# Side-chain recognition of a CSD domain-containing protein by an antibody Fv

Target, a CSD domain-containing protein: MTGTVKFFNESKGYGFITNDETGSDIFVHATALNGVELKEGDKVEYEEEEGRKGMVAAQVQVVD

Starting Fv (each chain numbered sequentially; residues without a VH or VL label are the target's): VH: EVQLVESGGGLVQPDGSLRLSCAVSGYSVTSYNPNNWIRQTPGKGLEWVASVGYKGATDYNPSVKGRITISRDGSKNTFYLQMNSLRAEDTAVYYCAKLNITDFIEDFDVWGQGTLVTVSS VL: DIQLTQSPSSLSASVGDRVTITCRASKSLIFFGSNALNWYQQKPGRAPKLLIYAASSLESGVPSRFSGSGSGTHFTLTISSLQPEDFATYYCQQGLGDPLTFGQGTKVEIK

In silico complex, binder last:
Amino acid sequence: MTGTVKFFNESKGYGFITNDETGSDIFVHATALNGVELKEGDKVEYEEEEGRKGMVAAQVQVVD
Amino acid sequence: EVQLVESGGGLVQPDGSLRLSCAVSGYSVTSYNPNNWIRQTPGKGLEWVASVGYKGATDYNPSVKGRITISRDGSKNTFYLQMNSLRAEDTAVYYCAKLNITDFIEDFDVWGQGTLVTVSS
Amino acid sequence: DIQLTQSPSSLSASVGDRVTITCRASKSLIFFGSNALNWYQQKPGRAPKLLIYAASSLESGVPSRFSGSGSGTHFTLTISSLQPEDFATYYCQQGLGDPLTFGQGTKVEIK
């Protein structure tokens, strides 16, 4: 899936990605980033995975 | 098992300083979940004070700005609250707590036992 | 700051009673389709313990007699059949932050 980072809160280690096709927002936690830094507006590829309260982003990579 | 243990509370005179410690086991203080201080007074109830978390970023309640500093030491798996220029209003039980944000609902899932700070002569 | 106001401030009830506690927020707590409202139990001399997260989700190990409901600015914690060990003070907490805030508490006393 591809998306655009809506925001990322550095002090809390989380943010949201907007899916480029659906416009839906998905939660991303720093544990899914494997050292990748995110900022508002970054283009990303990601997978969905089940979290405590629904689907979350996983295997997130910044794309050009 | 995740466990947080506070220490360093006690009696201190006004305008004094005190450093609280929270020893952590079951996860690393340098990991992704924020490490927090929360205080409780009979009059004001529970008040979030400060956090240090992802990449060492810090955040503070505006009510404590300028006098309180949160920090961590990954080698000791401990985080700290440095309190300066203490006032009577800082008298409280201080808890350390782990913030859970893995599903964007910010809740405190594990707490320490608390340490009492009393500011009086 | 988001203010959380609990009602009642205290109550007395008998074992077996149904108890309902409310929490009202000064601002909607809906965040990306979920309610950022949590409930804690605190017994005298102890730290708070998480009971309910996201308004209605029961934390692991919490008895099923506890339930949460509500949305937006109005939330309830219900104890369906009060037990002697439920004597405690209950707090709501909003998880939106900026800063994180707690309700003033509701003390539940067993008659």

All structures and binding effects here are computed estimates that await experimental confirmation.

## Mutant 1

VH Pro34→Gln + VH Asn100→Gln was predicted to leave binding about unchanged, so the starting Fv remained the reference. In CDR-H1, glutamine gave up the proline's packing against Lys12, while in CDR-H3 the longer amide reached Arg52. Gains and losses may have cancelled.

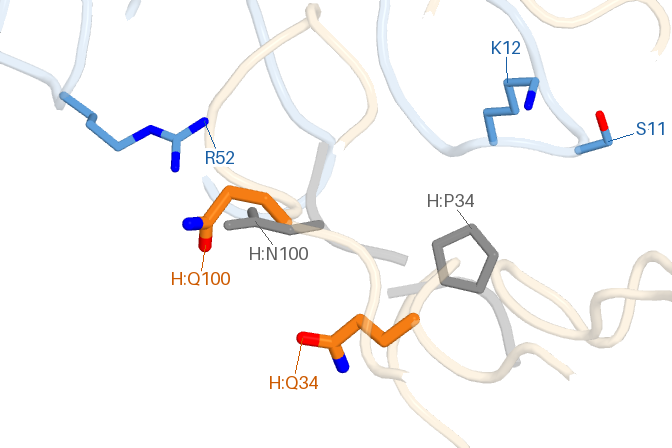
VH Pro34→Gln + VH Asn100→Gln near Ser11, Lys12 and Arg52, with old side chains gray, new ones orange and target residues blue. Here and below, any dashes link polar atoms that lie close in one sampled model; the description keeps to bonds found in a majority of the models.

## Mutant 2

VH Thr102→Pro + VH Asp103→Arg + VH Glu106→Gly was predicted to weaken binding and was discarded. The mutant could not be placed reliably on the target. In the reference, the two CDR-H3 carboxylates paired with Arg52 and Lys12, so removing them and adding a positive charge plausibly spoiled the match to this basic surface.

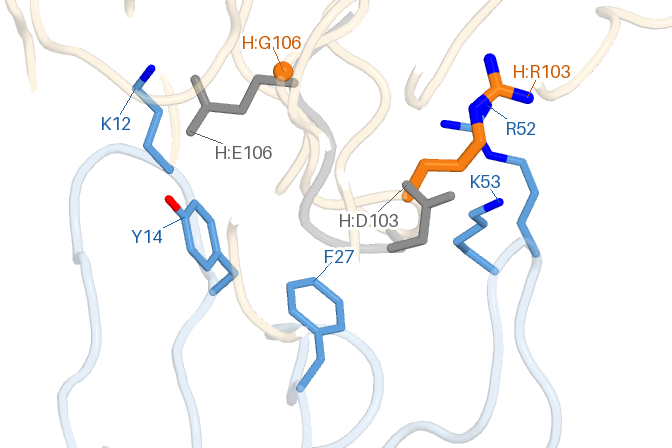
VH Asp103→Arg + VH Glu106→Gly, overlaid on the reference pose, near Lys12, Tyr14 and Arg52.

## Mutant 3

With VH Phe104→Leu + VH Asp107→Asn, the Fv was predicted to bind more weakly, and the reference stood. No dependable binding geometry emerged. The mutations removed a ring lying against Phe16 and Phe27 and a charge paired with Arg52; either could have mattered.

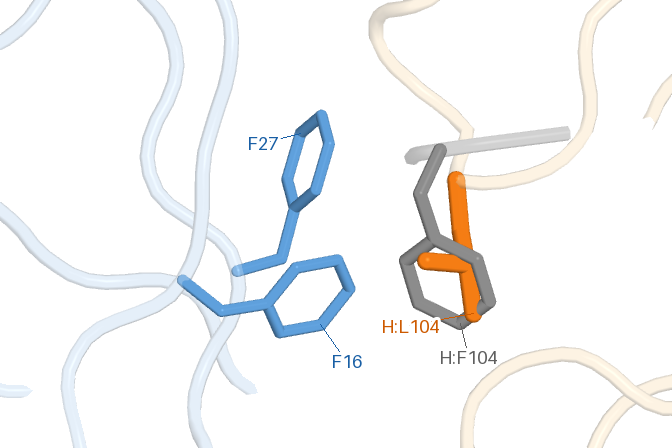
VH Phe104→Leu beside Phe16 and Phe27.

## Mutant 4

VH Ala57→Ile + VH Phe104→Gly was predicted to strengthen binding and became the reference. In CDR-H2, isoleucine kept alanine's contact with Ser11 and extended to Glu10. Glycine surrendered most of the aromatic packing, but VH Ile101 now reached Phe27 and VH Thr102 hydrogen-bonded to Arg52. A smaller, more flexible residue may have let CDR-H3 settle differently, although neither mutation was tested alone.

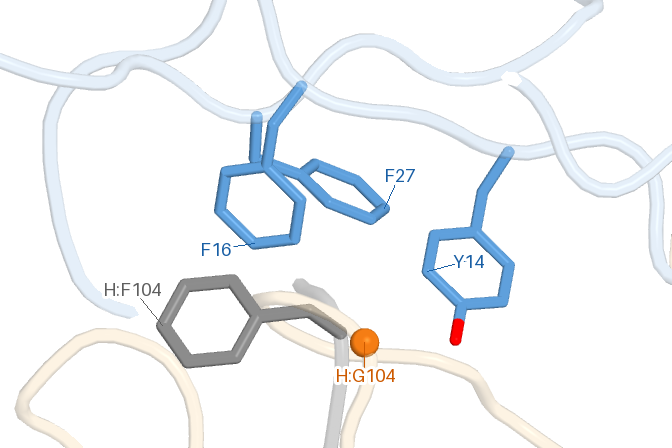
VH Phe104→Gly beside Tyr14, Phe16 and Phe27.

## Mutant 5

The mutant carrying VH Asn33→Thr + VH Ile101→Tyr was predicted to bind more weakly and was dropped. Isoleucine had nestled against Lys12, Tyr14 and Phe27; tyrosine kept only Tyr14 and added His29, suggesting that a flat ring fitted less well than a branched aliphatic group. The CDR-H1 mutation lost just a glancing contact with His29.

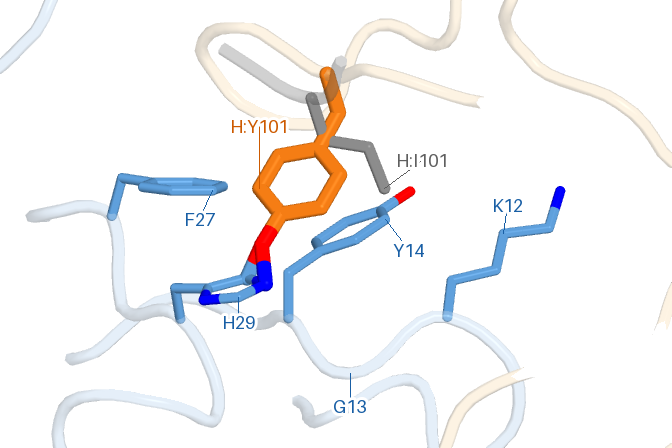
VH Ile101→Tyr among Lys12, Tyr14, Phe27 and His29.

## Mutant 6

VH Ile57→Ala + VH Asp103→Phe weakened predicted binding, leaving the reference in place. Phenylalanine packed against Phe27, Lys53, Gly54 and Val56, where aspartate had made little contact. However, alanine no longer reached Glu10, and packing of VH Thr102 on Arg52 and VL Ala54 on Lys53 disappeared. These losses may have outweighed the added hydrophobic contact.

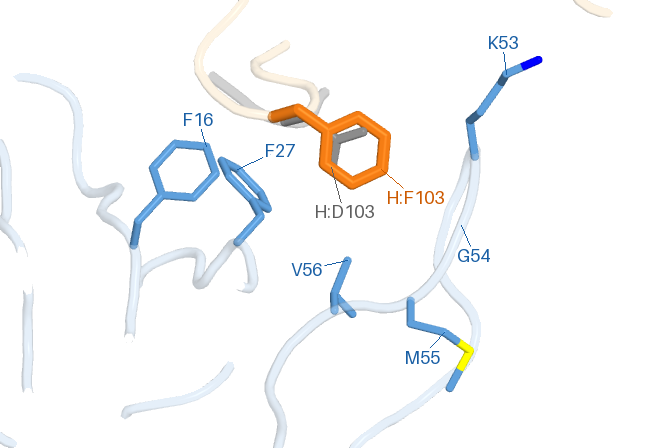
VH Asp103→Phe near Phe27, Lys53, Gly54 and Val56.

## Mutant 7

Combining VH Tyr32→Val + VH Asn100→Asp + VL Ser57→Thr was predicted to weaken binding, and none was kept. Valine preserved the CDR-H1 contacts with His29, Ala30 and Thr31, while threonine made no lasting contact. The new aspartate formed a salt bridge with Lys53, but VH Asp107 lost its own with Arg52, and VL packing on both basic residues vanished, apparently a poor exchange.

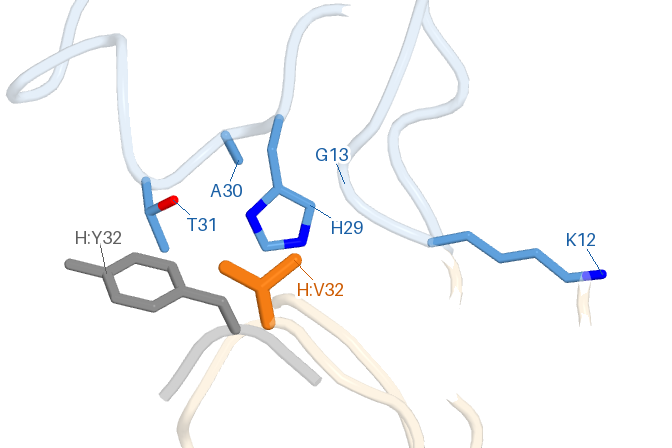
VH Tyr32→Val near Gly13, His29, Ala30 and Thr31.

## Mutant 8

VH Gly104→Trp + VL Ser57→Arg gave an Fv predicted to bind more weakly, so the reference was retained. The indole lay against Phe16, Phe27 and Lys53, while the CDR-L2 arginine, like serine, only grazed Lys53. VH Ile101 lost Phe27 and VH Thr102 lost its hydrogen bond to Arg52, suggesting that bulk disturbed the loop arrangement of mutant 4.

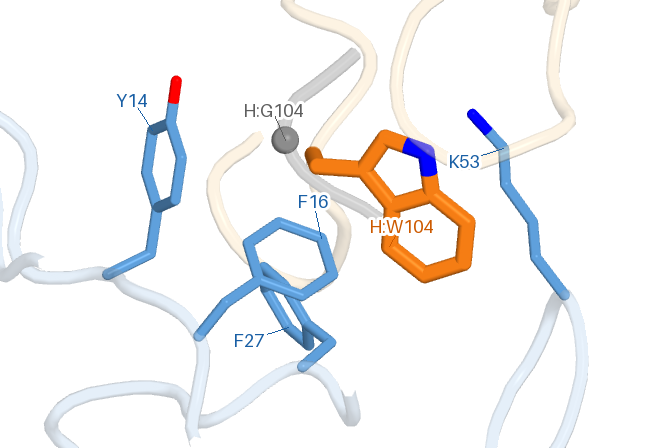
VH Gly104→Trp beside Phe16, Phe27 and Lys53.

## Mutant 9

For VH Ile101→Val + VH Gly104→Arg + VL Ser57→Tyr, the prediction was weaker binding, and the mutant was set aside. The shorter valine missed Phe27, and tyrosine found no stable partner. Arginine stretched across Phe16 and Phe27, while VH Asp103 replaced VH Thr102 at Arg52. Filling the space left by glycine may again have shifted the loop.

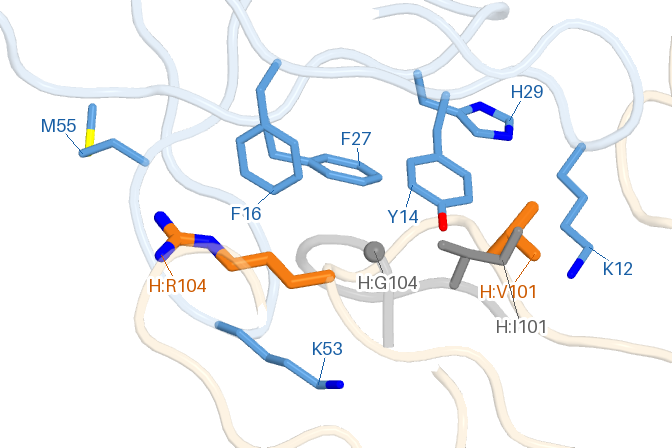
VH Ile101→Val + VH Gly104→Arg near Lys12, Tyr14, Phe16 and Phe27.

## Mutant 10

VH Ile101→Trp + VL Ala54→Gln was predicted to weaken binding and went no further. Tryptophan contacted Phe27 and His29 but left Lys12 and Tyr14, perhaps because it was too large for isoleucine's niche. In CDR-L2, glutamine loosened the contact that alanine had made with Lys53.

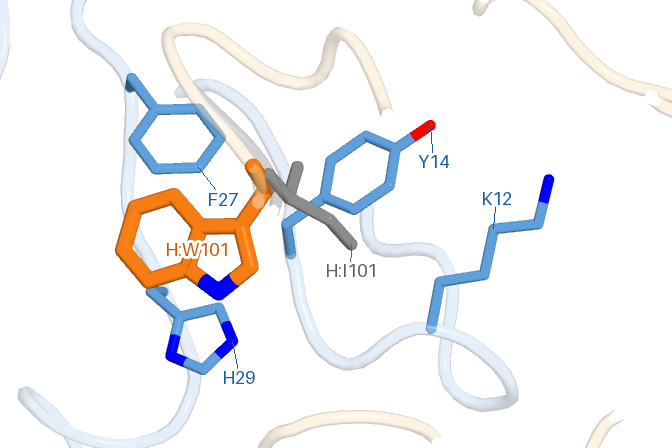
VH Ile101→Trp among Lys12, Tyr14, Phe27 and His29.

## Mutant 11

An Fv with VH Ile101→Ser + VH Gly104→Ile was predicted to bind more weakly and was not kept. The small, polar serine forfeited the packing against Lys12, Tyr14 and Phe27. The new isoleucine reached Phe16, which seemingly could not compensate.

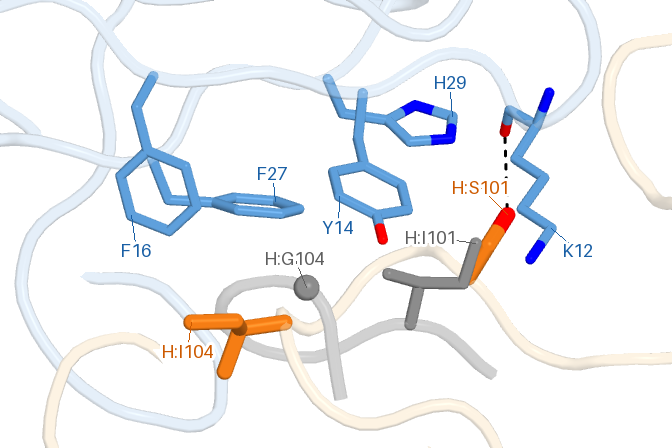
VH Ile101→Ser + VH Gly104→Ile near Lys12, Tyr14, Phe16 and Phe27.

## Mutant 12

With VH Asp103→Glu + VL Leu100→Tyr, the Fv was predicted to bind more tightly and became the reference. Aspartate had only brushed the target, whereas glutamate hydrogen-bonded to the backbone of Arg52, Lys53 and Gly54 and packed along that loop, Phe27 and Val56. Its extra methylene probably brought the carboxylate within reach of the backbone amides.

In CDR-L3, tyrosine hydrogen-bonded to Lys12, where leucine had made no lasting contact. Either mutation may have offset the accompanying losses, of VH Ile101 from Phe27 and VH Thr102 from Arg52.

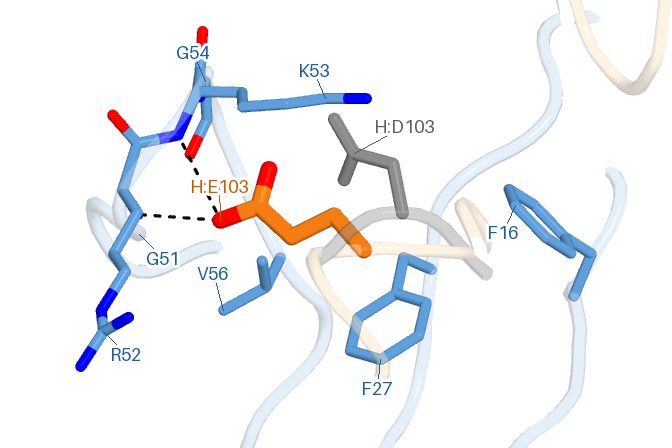
VH Asp103→Glu near Phe27, Arg52, Lys53, Gly54 and Val56.

## Mutant 13

VH Thr102→Ile + VH Asp107→Tyr + VL Phe32→Tyr was predicted to strengthen binding, and all three entered the reference. Isoleucine packed against Arg52 rather than threonine's partner Lys53, which VH Ile105 took up; such aliphatic groups may suit the hydrocarbon stems of basic residues. VH Glu103 gained a hydrogen bond from its backbone to Lys53 and lost the one to Gly54.

The CDR-L1 tyrosine kept phenylalanine's contacts with Lys6, Phe7, Phe16 and Asp25, and VH position 107 had no stable partner before or after, so contacts did not reveal a contribution from either.

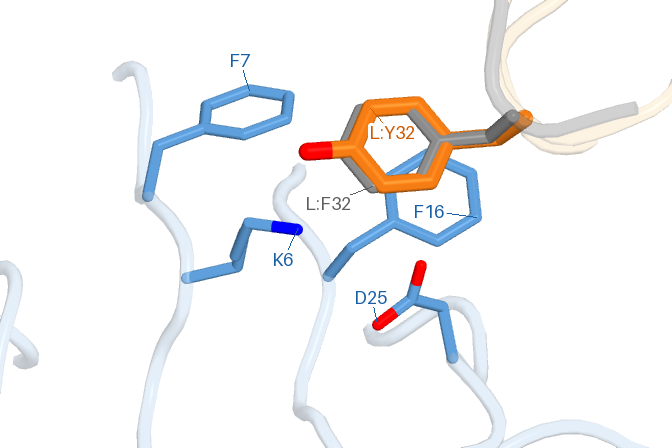
VL Phe32→Tyr beside Lys6, Phe7, Phe16 and Asp25.

## Mutant 14

VL Phe31→Val + VL Tyr32→Thr was predicted to weaken binding greatly and was rejected. Valine lost the packing on Phe7 and Tyr14, threonine retained only Phe16, and contacts to Lys53 lapsed elsewhere. Short, branched side chains probably could not cover this aromatic surface as the rings had.

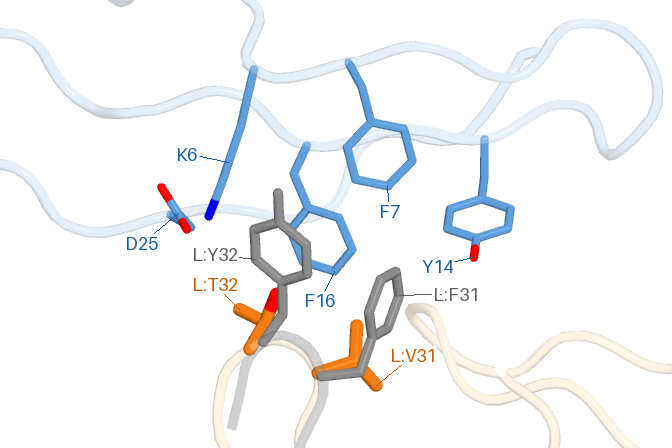
VL Phe31→Val + VL Tyr32→Thr near Phe7, Tyr14 and Phe16.

## Mutant 15

The VH Pro34→Thr + VH Gly104→Asn + VL Tyr53→Val mutant was predicted to bind far more weakly, and the reference stood. Threonine loosened proline's contact with Lys12. Asparagine packed against Tyr14 and Phe16, while neighboring VH Glu103 lost its packing on Gly51 and Arg52 and a hydrogen bond to Lys53, suggesting that glycine had helped position it. Neither framework residue at VL position 53 held the target, so any effect there went unexplained.

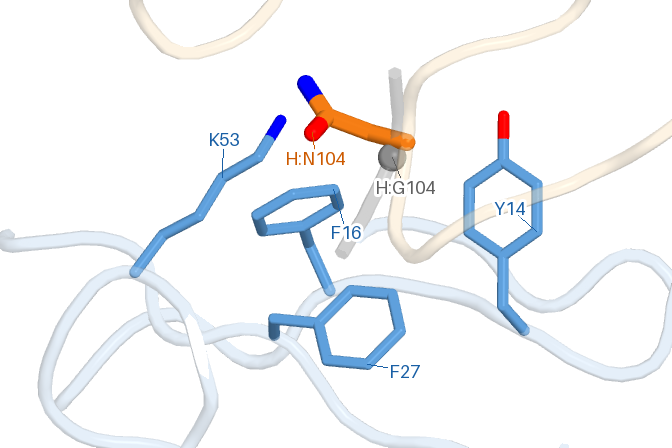
VH Gly104→Asn near Tyr14, Phe16, Phe27 and Lys53.

## Mutant 16

VH Tyr32→Gln + VL Tyr32→Trp sharply weakened predicted binding and was discarded. Glutamine kept His29 and Thr31 but lost Ala30. Tryptophan retained Phe16 and Asp25 and gained a backbone hydrogen bond to Lys53, yet left Lys6 and Phe7. The larger ring may have fitted poorly, though either mutation could have driven the decline.

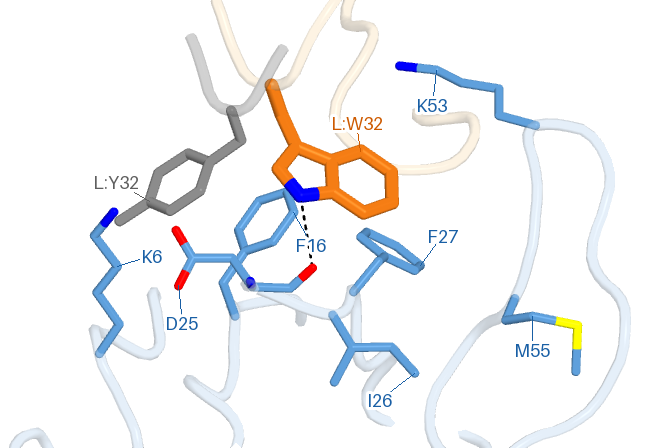
VL Tyr32→Trp near Lys6, Phe16, Asp25 and Lys53.

## The final design

Mutant 13 was the best overall and was predicted to bind far more tightly than the starting Fv. It carried VH Ala57→Ile + VH Thr102→Ile + VH Asp103→Glu + VH Phe104→Gly + VH Asp107→Tyr + VL Phe32→Tyr + VL Leu100→Tyr.

Final sequence: VH: EVQLVESGGGLVQPDGSLRLSCAVSGYSVTSYNPNNWIRQTPGKGLEWVASVGYKGITDYNPSVKGRITISRDGSKNTFYLQMNSLRAEDTAVYYCAKLNIIEGIEYFDVWGQGTLVTVSS VL: DIQLTQSPSSLSASVGDRVTITCRASKSLIFYGSNALNWYQQKPGRAPKLLIYAASSLESGVPSRFSGSGSGTHFTLTISSLQPEDFATYYCQQGLGDPYTFGQGTKVEIK

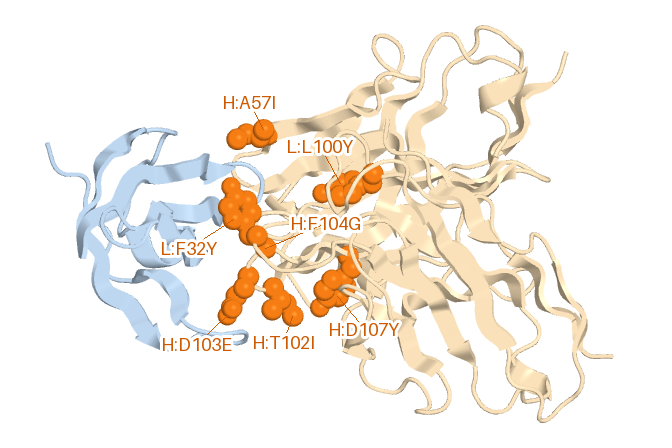
The final complex, with the target pale blue, the Fv pale orange and side chains differing from the start as orange spheres.

## What the target wants from a binder

Because mutations always came in groups, individual preferences remain inferences. In CDR-H3, the predictions favored a carboxylate long enough to reach the Arg52 and Lys53 backbone (VH Glu103), followed by glycine. Around these, branched aliphatic VH Ile101, VH Ile102 and VH Ile105 covered Tyr14 and the basic side chains. Elsewhere they favored phenylalanine or tyrosine rings at VL positions 31 and 32 over Phe7, Tyr14 and Phe16, VH Tyr32 against His29 to Thr31, and VH Ile57 against Glu10 and Ser11. Polar partners completed the interface: VH Glu106 and VL Tyr100 for Lys12, and VH Lys55 for Glu10 and Glu37.

The predictions disfavored combinations that replaced VH Gly104, resized VH Ile101, removed the acids at VH positions 103 and 106, or exchanged the CDR-L1 rings for small residues or tryptophan. Added bulk tended to fare poorly when its new contacts came at the expense of its neighbors'.